# An antibody interface with a DRBM domain-containing protein

The target was a DRBM domain-containing protein from the fungus Sistotremastrum, and the sequence used may represent only one domain. The site spanned several strands, their adjoining loops and a helix.

Target sequence: MADFKAVILGHTFVSSTQKPYVTQLTELAAQNRVTLEWAEVREGPEQTTIWYCYPIVNGQAWASYNQAGSSKKEAKEKSAAETVRMLRRSNGGK

Starting antibody Fv: VH: EVQLVQSGAEVKKPGESLKISCKGSGYSFTNYLIGWVRQMPGKGLEWMGFILPSKEEANYAPSFQGQVTISADKSISTAYLQWSSLKASDTAMYYCARLGLRVHGGAFDSWGQGTLVTVSS VL: DIQMTQSPSSLSASVGDRVTITCRASQSIDIYLAWYQQKPGKAPKLLIYAADNLESGVPSRFSGSGSGTDFTLTISSLQPEDFATYYCQQGPIEPYTFGQGTKVEIK

Predicted starting complex, target first:
Amino acid sequence: MADFKAVILGHTFVSSTQKPYVTQLTELAAQNRVTLEWAEVREGPEQTTIWYCYPIVNGQAWASYNQAGSSKKEAKEKSAAETVRMLRRSNGGK
Amino acid sequence: EVQLVQSGAEVKKPGESLKISCKGSGYSFTNYLIGWVRQMPGKGLEWMGFILPSKEEANYAPSFQGQVTISADKSISTAYLQWSSLKASDTAMYYCARLGLRVHGGAFDSWGQGTLVTVSS
Amino acid sequence: DIQMTQSPSSLSASVGDRVTITCRASQSIDIYLAWYQQKPGKAPKLLIYAADNLESGVPSRFSGSGSGTDFTLTISSLQPEDFATYYCQQGPIEPYTFGQGTKVEIK
């Protein structure tokens, strides 16, 4: 049975301008009965809040793919994109 | 101020159990991964695994899977490294370290002072 | 597993020298390379993250460069307090791995 990293590697993603990577990963996780959650970590005072987000897959934190944003939505979308990008590079880094 | 404070040095005999601790303060403990790193005498650094305290599940390096238990008690901001039966080859310095978020890319931005574990008959 | 190979294993240099330490990953890790300094009896200290970002409080004589598989830590003018062992570490791909270390000794 393929794990979610393998599922991501086998999937054809569309560009983020067509469909958010968060949405694409969420649909893919549901299709494969994978629990996809997100850590959302707020830092800084209210006027200069920075959000860090990273995926949590079946309870396992994938924190290497954390990204920062001025909102949860921005940080989460950046982290989703980074996750796909880095998984493909590490697999295709040959 | 981010701090990771580890329990004191241990001198044990083979076959004994041990649980060492790492208490975090000055940050949102439950939202940061805490890793454990082994340094055998005169040797380099080895990542053993880490845990996200809010999720109670640890990730292990393959060579440490089944050899140790990584756990956390988020109510007291403390992570643990545990052996059920120590071996002489477990003699090493053990560090806990926090995986950074601002310092992105999988880097450990804060380290405990280390816990020396000596296992000898 | 990604193997991280440092060169040299040790070196001796004089105060004021430019010191260069290299780290090679067995496969591409993009920019996700960290450098640590460890002095005898002390915990490692983060110097550089994401290949070339200087950690807060680290002197500007330290710099990092590289991407893909080849990375460099440079100390532009070695100081007596720079006597230590230096480690590279890759950290997006589990298991996280460290180089074997480079011991820098001051003549």

The prefixes H: and L: mark the binder's heavy and light chains, and unprefixed residues belong to the target. Numbering is sequential along each chain. Every structure and binding effect described here was predicted by computation, not measured. Each round altered the parent sequence, meaning the best design so far, and only a superior variant replaced it.

## Contacts with the strands and helix

Round 1 combined H:G100S, at a glycine grazing Asn66, with L:Y96I, at a tyrosine hydrogen-bonded to Ser64. The variant was inferior by the score. The serine added no contact and the isoleucine held none steadily, so the lost hydrogen bond was the likely cost.

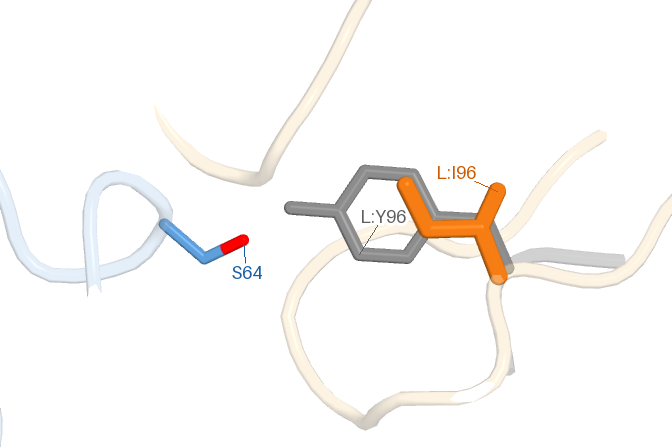
L:Y96I beside Ser64, with the old side chain gray, the new one orange and target residues blue. Each close-up shows one of several predicted models, with close polar atoms joined by dashes; only those that persist from model to model count as bonds in the text.

Round 2 introduced H:L99E, L:D30R and L:Y32S. The leucine had rested on Ala63, the aspartate had formed salt bridges with Arg85 and Arg89, and the tyrosine had hydrogen-bonded to Glu82 while touching Met86. The result was far inferior, with no reliable pose. Charge repulsion from the target's arginines may have contributed.

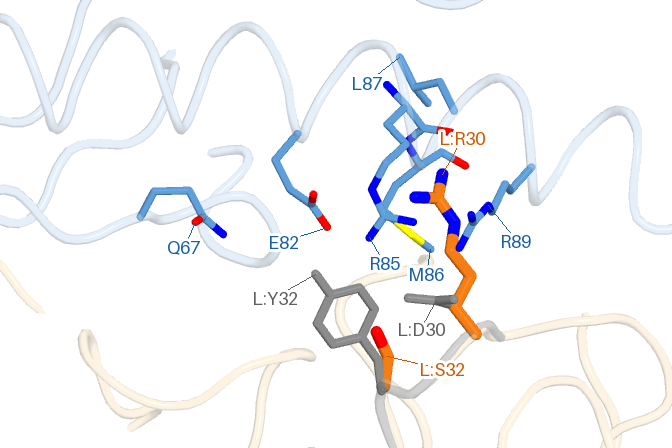
L:D30R and L:Y32S laid onto the parent pose, near Glu82, Arg85, Met86 and Arg89.

Round 3 made H:K55T, H:N59Q and H:L101F. The lysine had paired with Glu37 and touched Ile56, the asparagine had skimmed Gln60 and Ala61, and the leucine had sat among Val41, Tyr52, Tyr54 and Asn66. This combination proved inferior. Phenylalanine kept the leucine's partners and glutamine bonded to the Ala61 backbone, but threonine traded the salt bridge for contact with Gly59, perhaps a poor exchange.

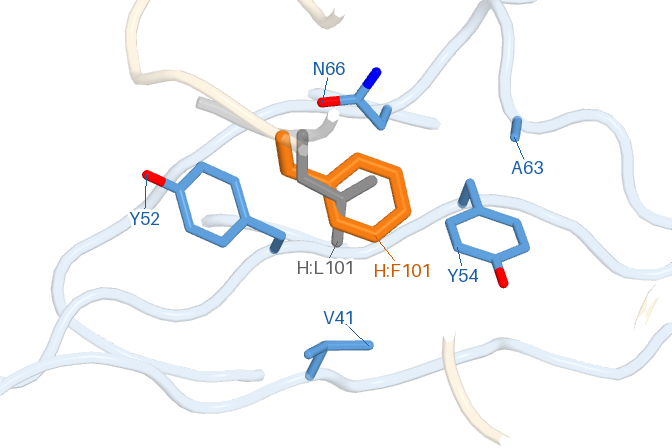
H:L101F among Val41, Tyr52, Tyr54 and Asn66.

In round 4, H:L101R replaced the same leucine, and H:R102I replaced an arginine that brushed Tyr52. By the score, the pair was far inferior, and its placement was uncertain. A charge was probably hard to accommodate among the leucine's largely nonpolar neighbors.

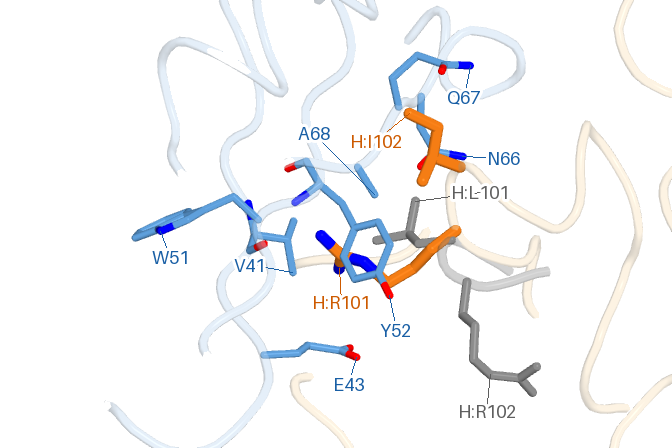
H:L101R and H:R102I laid onto the parent pose, near Val41, Tyr52 and Asn66.

Round 5 tested H:Y32M, at a tyrosine hydrogen-bonded to Glu43, and H:L52V, at a leucine against Tyr54, Ile56 and Ala61. The design was far inferior and could not be placed confidently. Methionine lacks the hydroxyl and valine has less reach, and either loss may have mattered.

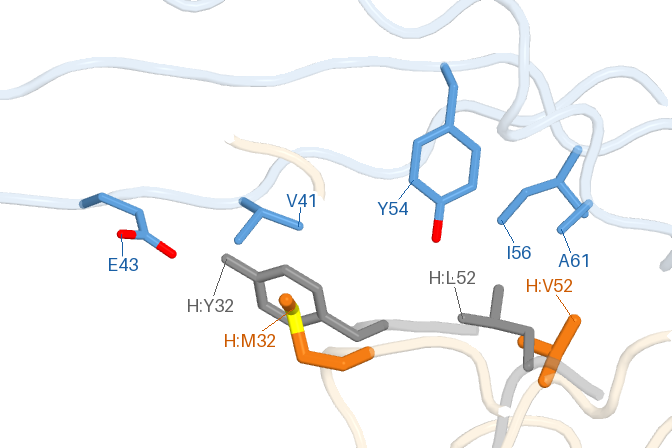
H:L52V and H:Y32M with Glu43, Tyr54, Ile56 and Ala61.

Round 6 joined H:L101N, at the leucine beside Val41 and Tyr52, to L:D30W, at the aspartate bridging Arg85 and Arg89. A far inferior variant resulted, without a dependable pose. It had plausibly surrendered both nonpolar packing and charge pairing.

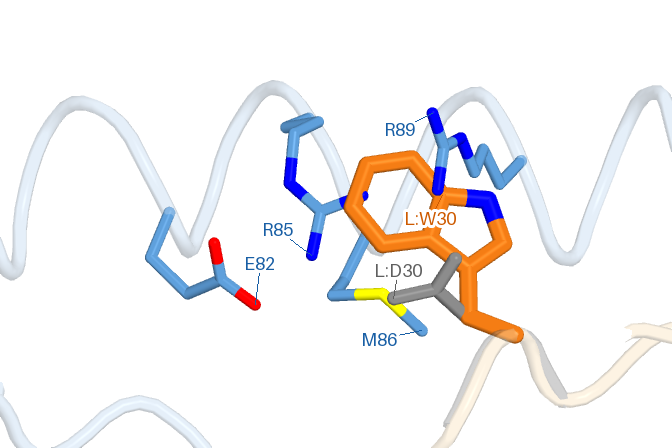
L:D30W laid onto the parent pose, beside Arg85, Met86 and Arg89.

## The Ser64 loop and its surroundings

Round 7 brought H:R102W and H:G105R, where the original residues had only grazed Tyr52 and Ser64, respectively. The outcome was far inferior, and no trustworthy pose emerged. Those slight contacts did not explain the drop, although crowding was possible.

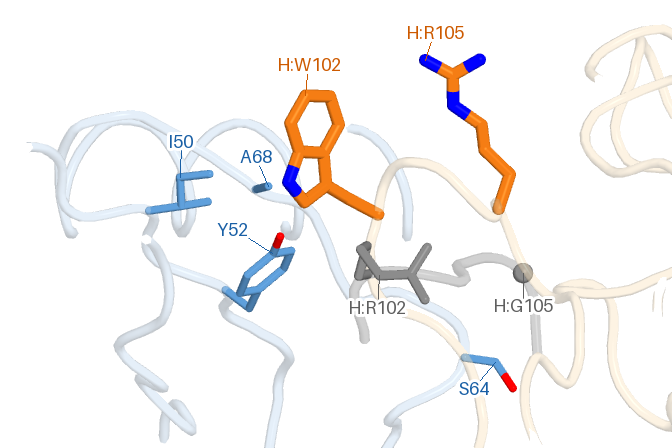
H:R102W and H:G105R near Ile50, Tyr52, Ser64 and Ala68.

Round 8 paired H:E57N, at a glutamate skimming Asn58, Gly59 and Gln60, with L:P92Y, at a proline against Met86. The variant was comparable to the parent sequence, which was retained. Asparagine bonded to the Asn58 backbone, while tyrosine kept Met86 and bonded through its own backbone to Ser64. Contacts lost by H:Asn31 and H:Leu52 may have offset these gains.

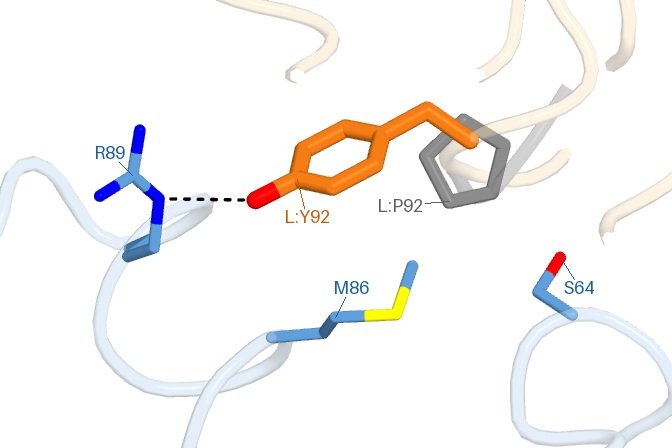
L:P92Y beside Ser64, Met86 and Arg89.

Round 9 comprised H:G105N, L:I29F and L:Y32F. The glycine had lightly touched Ser64 and the isoleucine Met86, whereas the tyrosine had hydrogen-bonded to Glu82. Together they were far inferior by the score, leaving the pose unresolved. The missing tyrosine hydroxyl was one plausible cause.

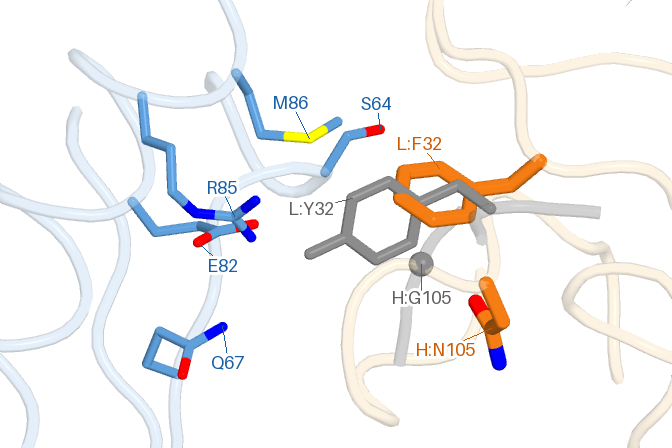
L:Y32F and H:G105N near Ser64, Glu82 and Met86.

Round 10 applied H:G100S near Asn66, L:D30N at the aspartate bridging both arginines, and L:G91F at a glycine whose backbone bonded to Ser64. This set was far inferior. Serine made no stable contact, asparagine merely leaned on Arg89, and phenylalanine scarcely reached Ser64. Losing the salt bridges and the backbone bond probably contributed.

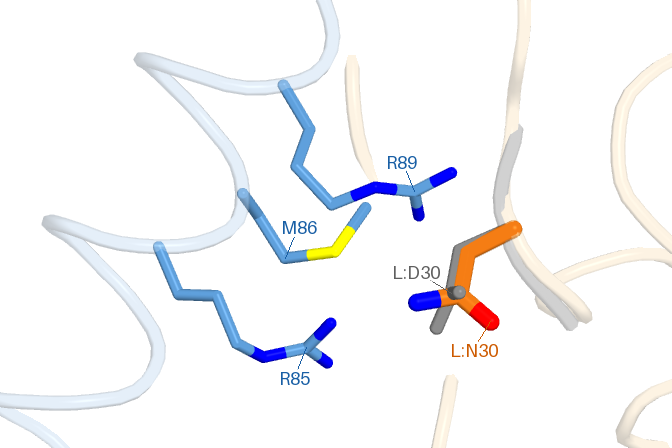
L:D30N beside Arg85, Met86 and Arg89.

In round 11, H:R102T altered the arginine brushing Tyr52, and L:Y32R the tyrosine against Glu82 and Met86. The variant came out far inferior, with no credible pose. Although arginine could in principle pair with Glu82, it may have been a poor substitute for the ring and hydroxyl.

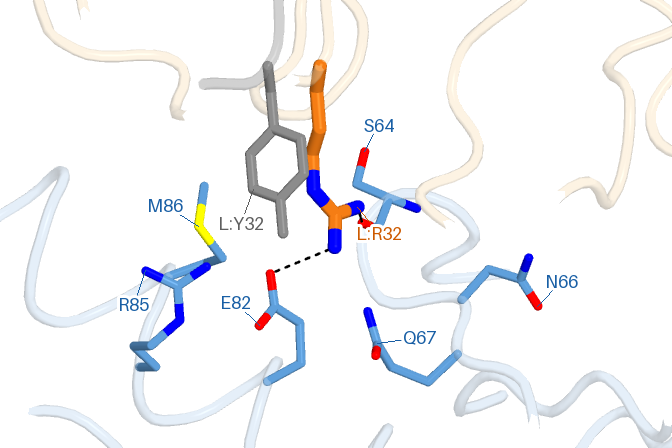
L:Y32R near Ser64, Glu82, Arg85 and Met86.

Round 12 made H:G105H and L:E94F, at residues in faint contact with Ser64 and Ala61, respectively. By the score it was inferior. Histidine remained marginal, and phenylalanine settled against Gln60. H:Asn59 gained bonds to the target's backbone, but H:Asn31 and H:Leu52 lost Tyr54, which may have cost more.

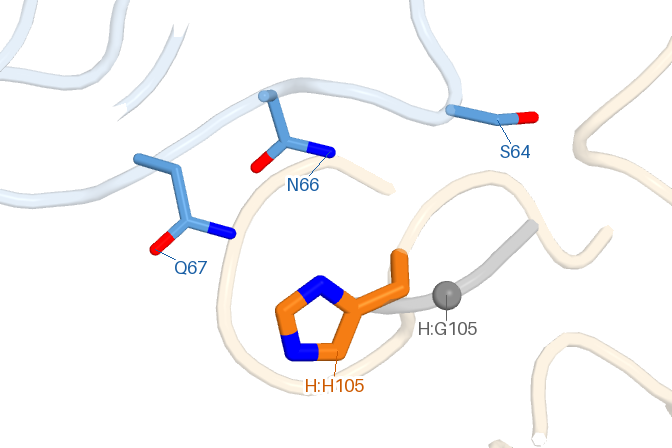
H:G105H beside Ser64, Asn66 and Gln67.

## CDR-H2 and the other contact loops

Round 13 combined H:K55I, at the lysine paired with Glu37, H:L101I, at the leucine against Tyr52 and Tyr54, and L:P92Y, at the proline on Met86. The design was far inferior. The new tyrosine made several hydrogen bonds, but the salt bridge vanished, and H:Asn31, H:Leu52 and H:Ile101 all lacked contact with Tyr54. These losses apparently outweighed the added bonds.

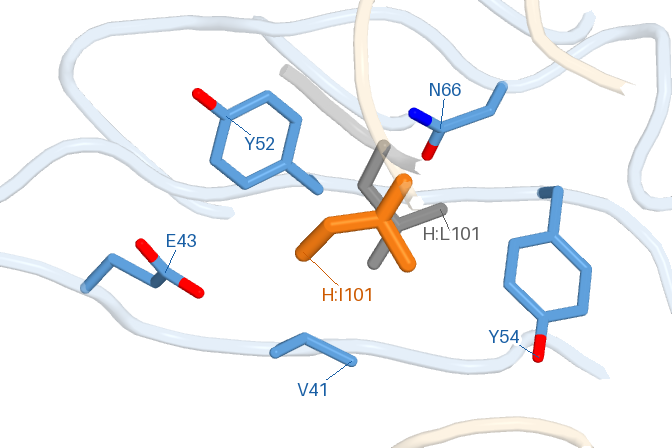
H:L101I among Val41, Glu43, Tyr52, Tyr54 and Asn66.

Round 14 introduced H:E57V, at the glutamate skimming Asn58 through Gln60, and H:G105T, at the glycine grazing Ser64. The variant was superior by the score and became the parent sequence. In a shifted pose, valine lay against Gly59 and Gln60, threonine had no lasting contact, and H:His104 bonded to the Asn66 backbone. A compact nonpolar residue may have suited the target loop, though threonine could also have acted by reshaping CDR-H3.

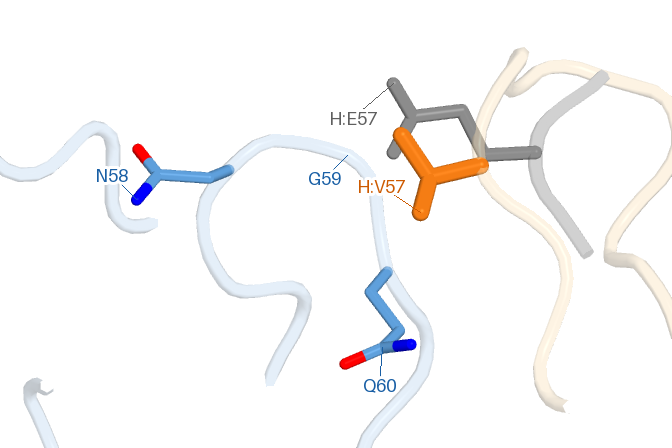
H:E57V beside Asn58, Gly59 and Gln60.

Round 15 tested H:K55Y, H:V103P and L:P92A. The lysine had paired with Glu37 and touched Ile56 and Gly59, the valine had lacked a steady partner, and the proline now lay on Ser64, bonding to it through the backbone. The combination proved superior, and all three changes were carried forward. As the pose moved again, tyrosine covered Ala39 and Ile56 and bonded to the Trp38 and Glu40 backbones. The new proline brushed Asn66 through Ala68, and the alanine's backbone bonded to Tyr65. Tyrosine's ring and hydroxyl may have more than repaid the lost salt bridge.

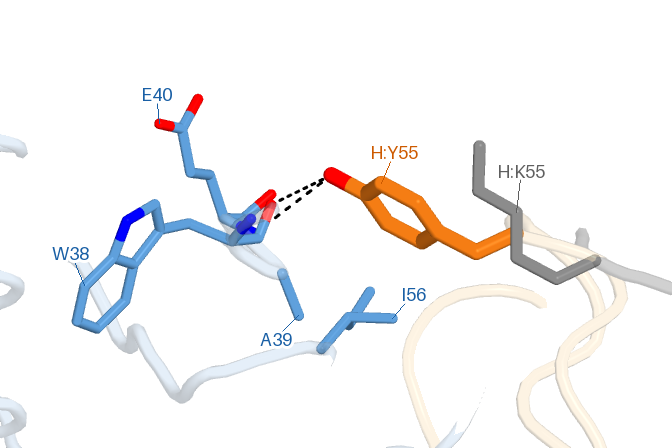
H:K55Y near Trp38, Ala39, Glu40 and Ile56, with the old binder laid onto the new pose.

Round 16 joined H:S54E, at a serine without stable contacts, to H:H104Y, at a histidine loosely touching Ser64, Asn66, Gln67, Glu82 and Arg85. Superior by the score, this variant became the parent sequence. Glutamate found no steady partner, whereas tyrosine hydrogen-bonded to Gln67 and rested against both Gln67 and Glu82. Its longer reach was the likelier explanation, although the changes were not tested separately.

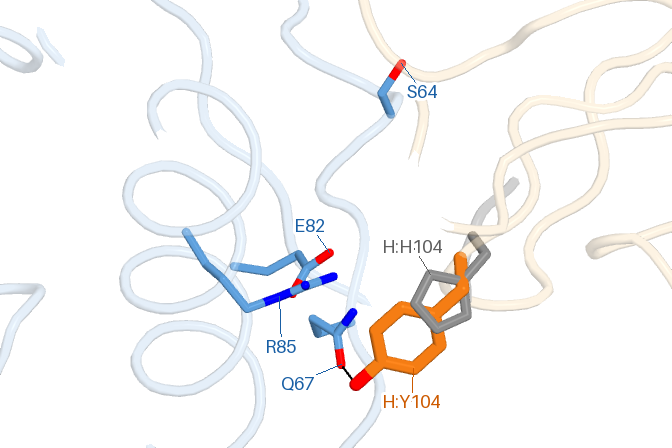
H:H104Y among Ser64, Gln67, Glu82 and Arg85.

Round 17 made L:D30V, at the aspartate bridging Arg85 and Arg89, and L:A92V, at the alanine bonded to Tyr65. The pair was inferior and was discarded. L:Val92 kept the backbone bond and L:Val30 still touched Met86 and Arg89. However, both salt bridges disappeared, as did the bond from H:Tyr104 to Gln67, which probably accounted for the decline.

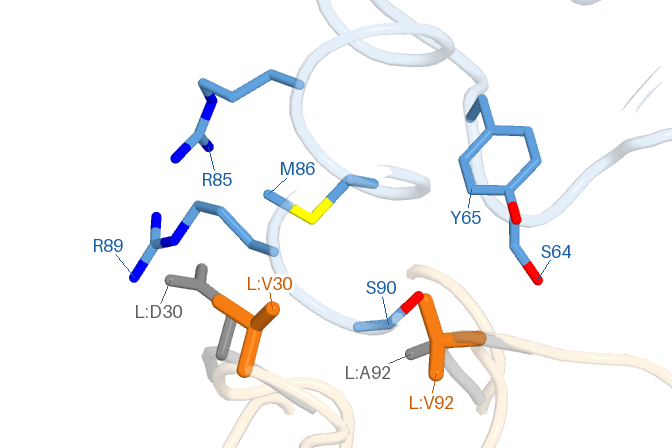
L:D30V and L:A92V near Tyr65, Arg85, Met86 and Arg89.

## The interface as a whole

The best design came from round 16 and carried H:S54E, H:K55Y, H:E57V, H:V103P, H:H104Y, H:G105T and L:P92A. It was far superior to the starting sequence by the score, and its interface was predicted with confidence.

Final sequence: VH: EVQLVQSGAEVKKPGESLKISCKGSGYSFTNYLIGWVRQMPGKGLEWMGFILPEYEVANYAPSFQGQVTISADKSISTAYLQWSSLKASDTAMYYCARLGLRPYTGAFDSWGQGTLVTVSS VL: DIQMTQSPSSLSASVGDRVTITCRASQSIDIYLAWYQQKPGKAPKLLIYAADNLESGVPSRFSGSGSGTDFTLTISSLQPEDFATYYCQQGAIEPYTFGQGTKVEIK

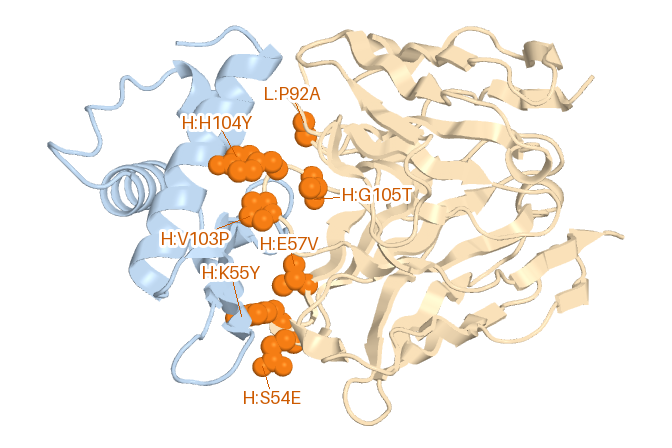
The final complex, with the target pale blue, the binder pale orange and side chains that differ from the start as orange spheres.

Because every round combined changes, preferences at single positions remained inferences. Along the helix, the predictions favored an acidic L:Asp30 facing Arg85 and Arg89, with the ring and hydroxyl of L:Tyr32 against Met86 and Glu82. On the strands, they favored nonpolar H:Leu52 and H:Leu101 beside Tyr54 and Tyr52, together with hydrogen-bonding aromatics: H:Tyr32 at Glu43, H:Tyr55 over Ala39 and Ile56, and H:Tyr104 at Gln67. At the loops, they favored compact H:Val57 near Gln60, the hydroxyl of L:Tyr96 at Ser64, and small L:Gly91 and L:Ala92 bonding through their backbones.

The predictions disfavored variants that removed the charge of L:Asp30, replaced L:Tyr32 or H:Leu101, or put arginine, asparagine or histidine at H:105. They also gave no reason to pursue extra hydrogen bonds for their own sake.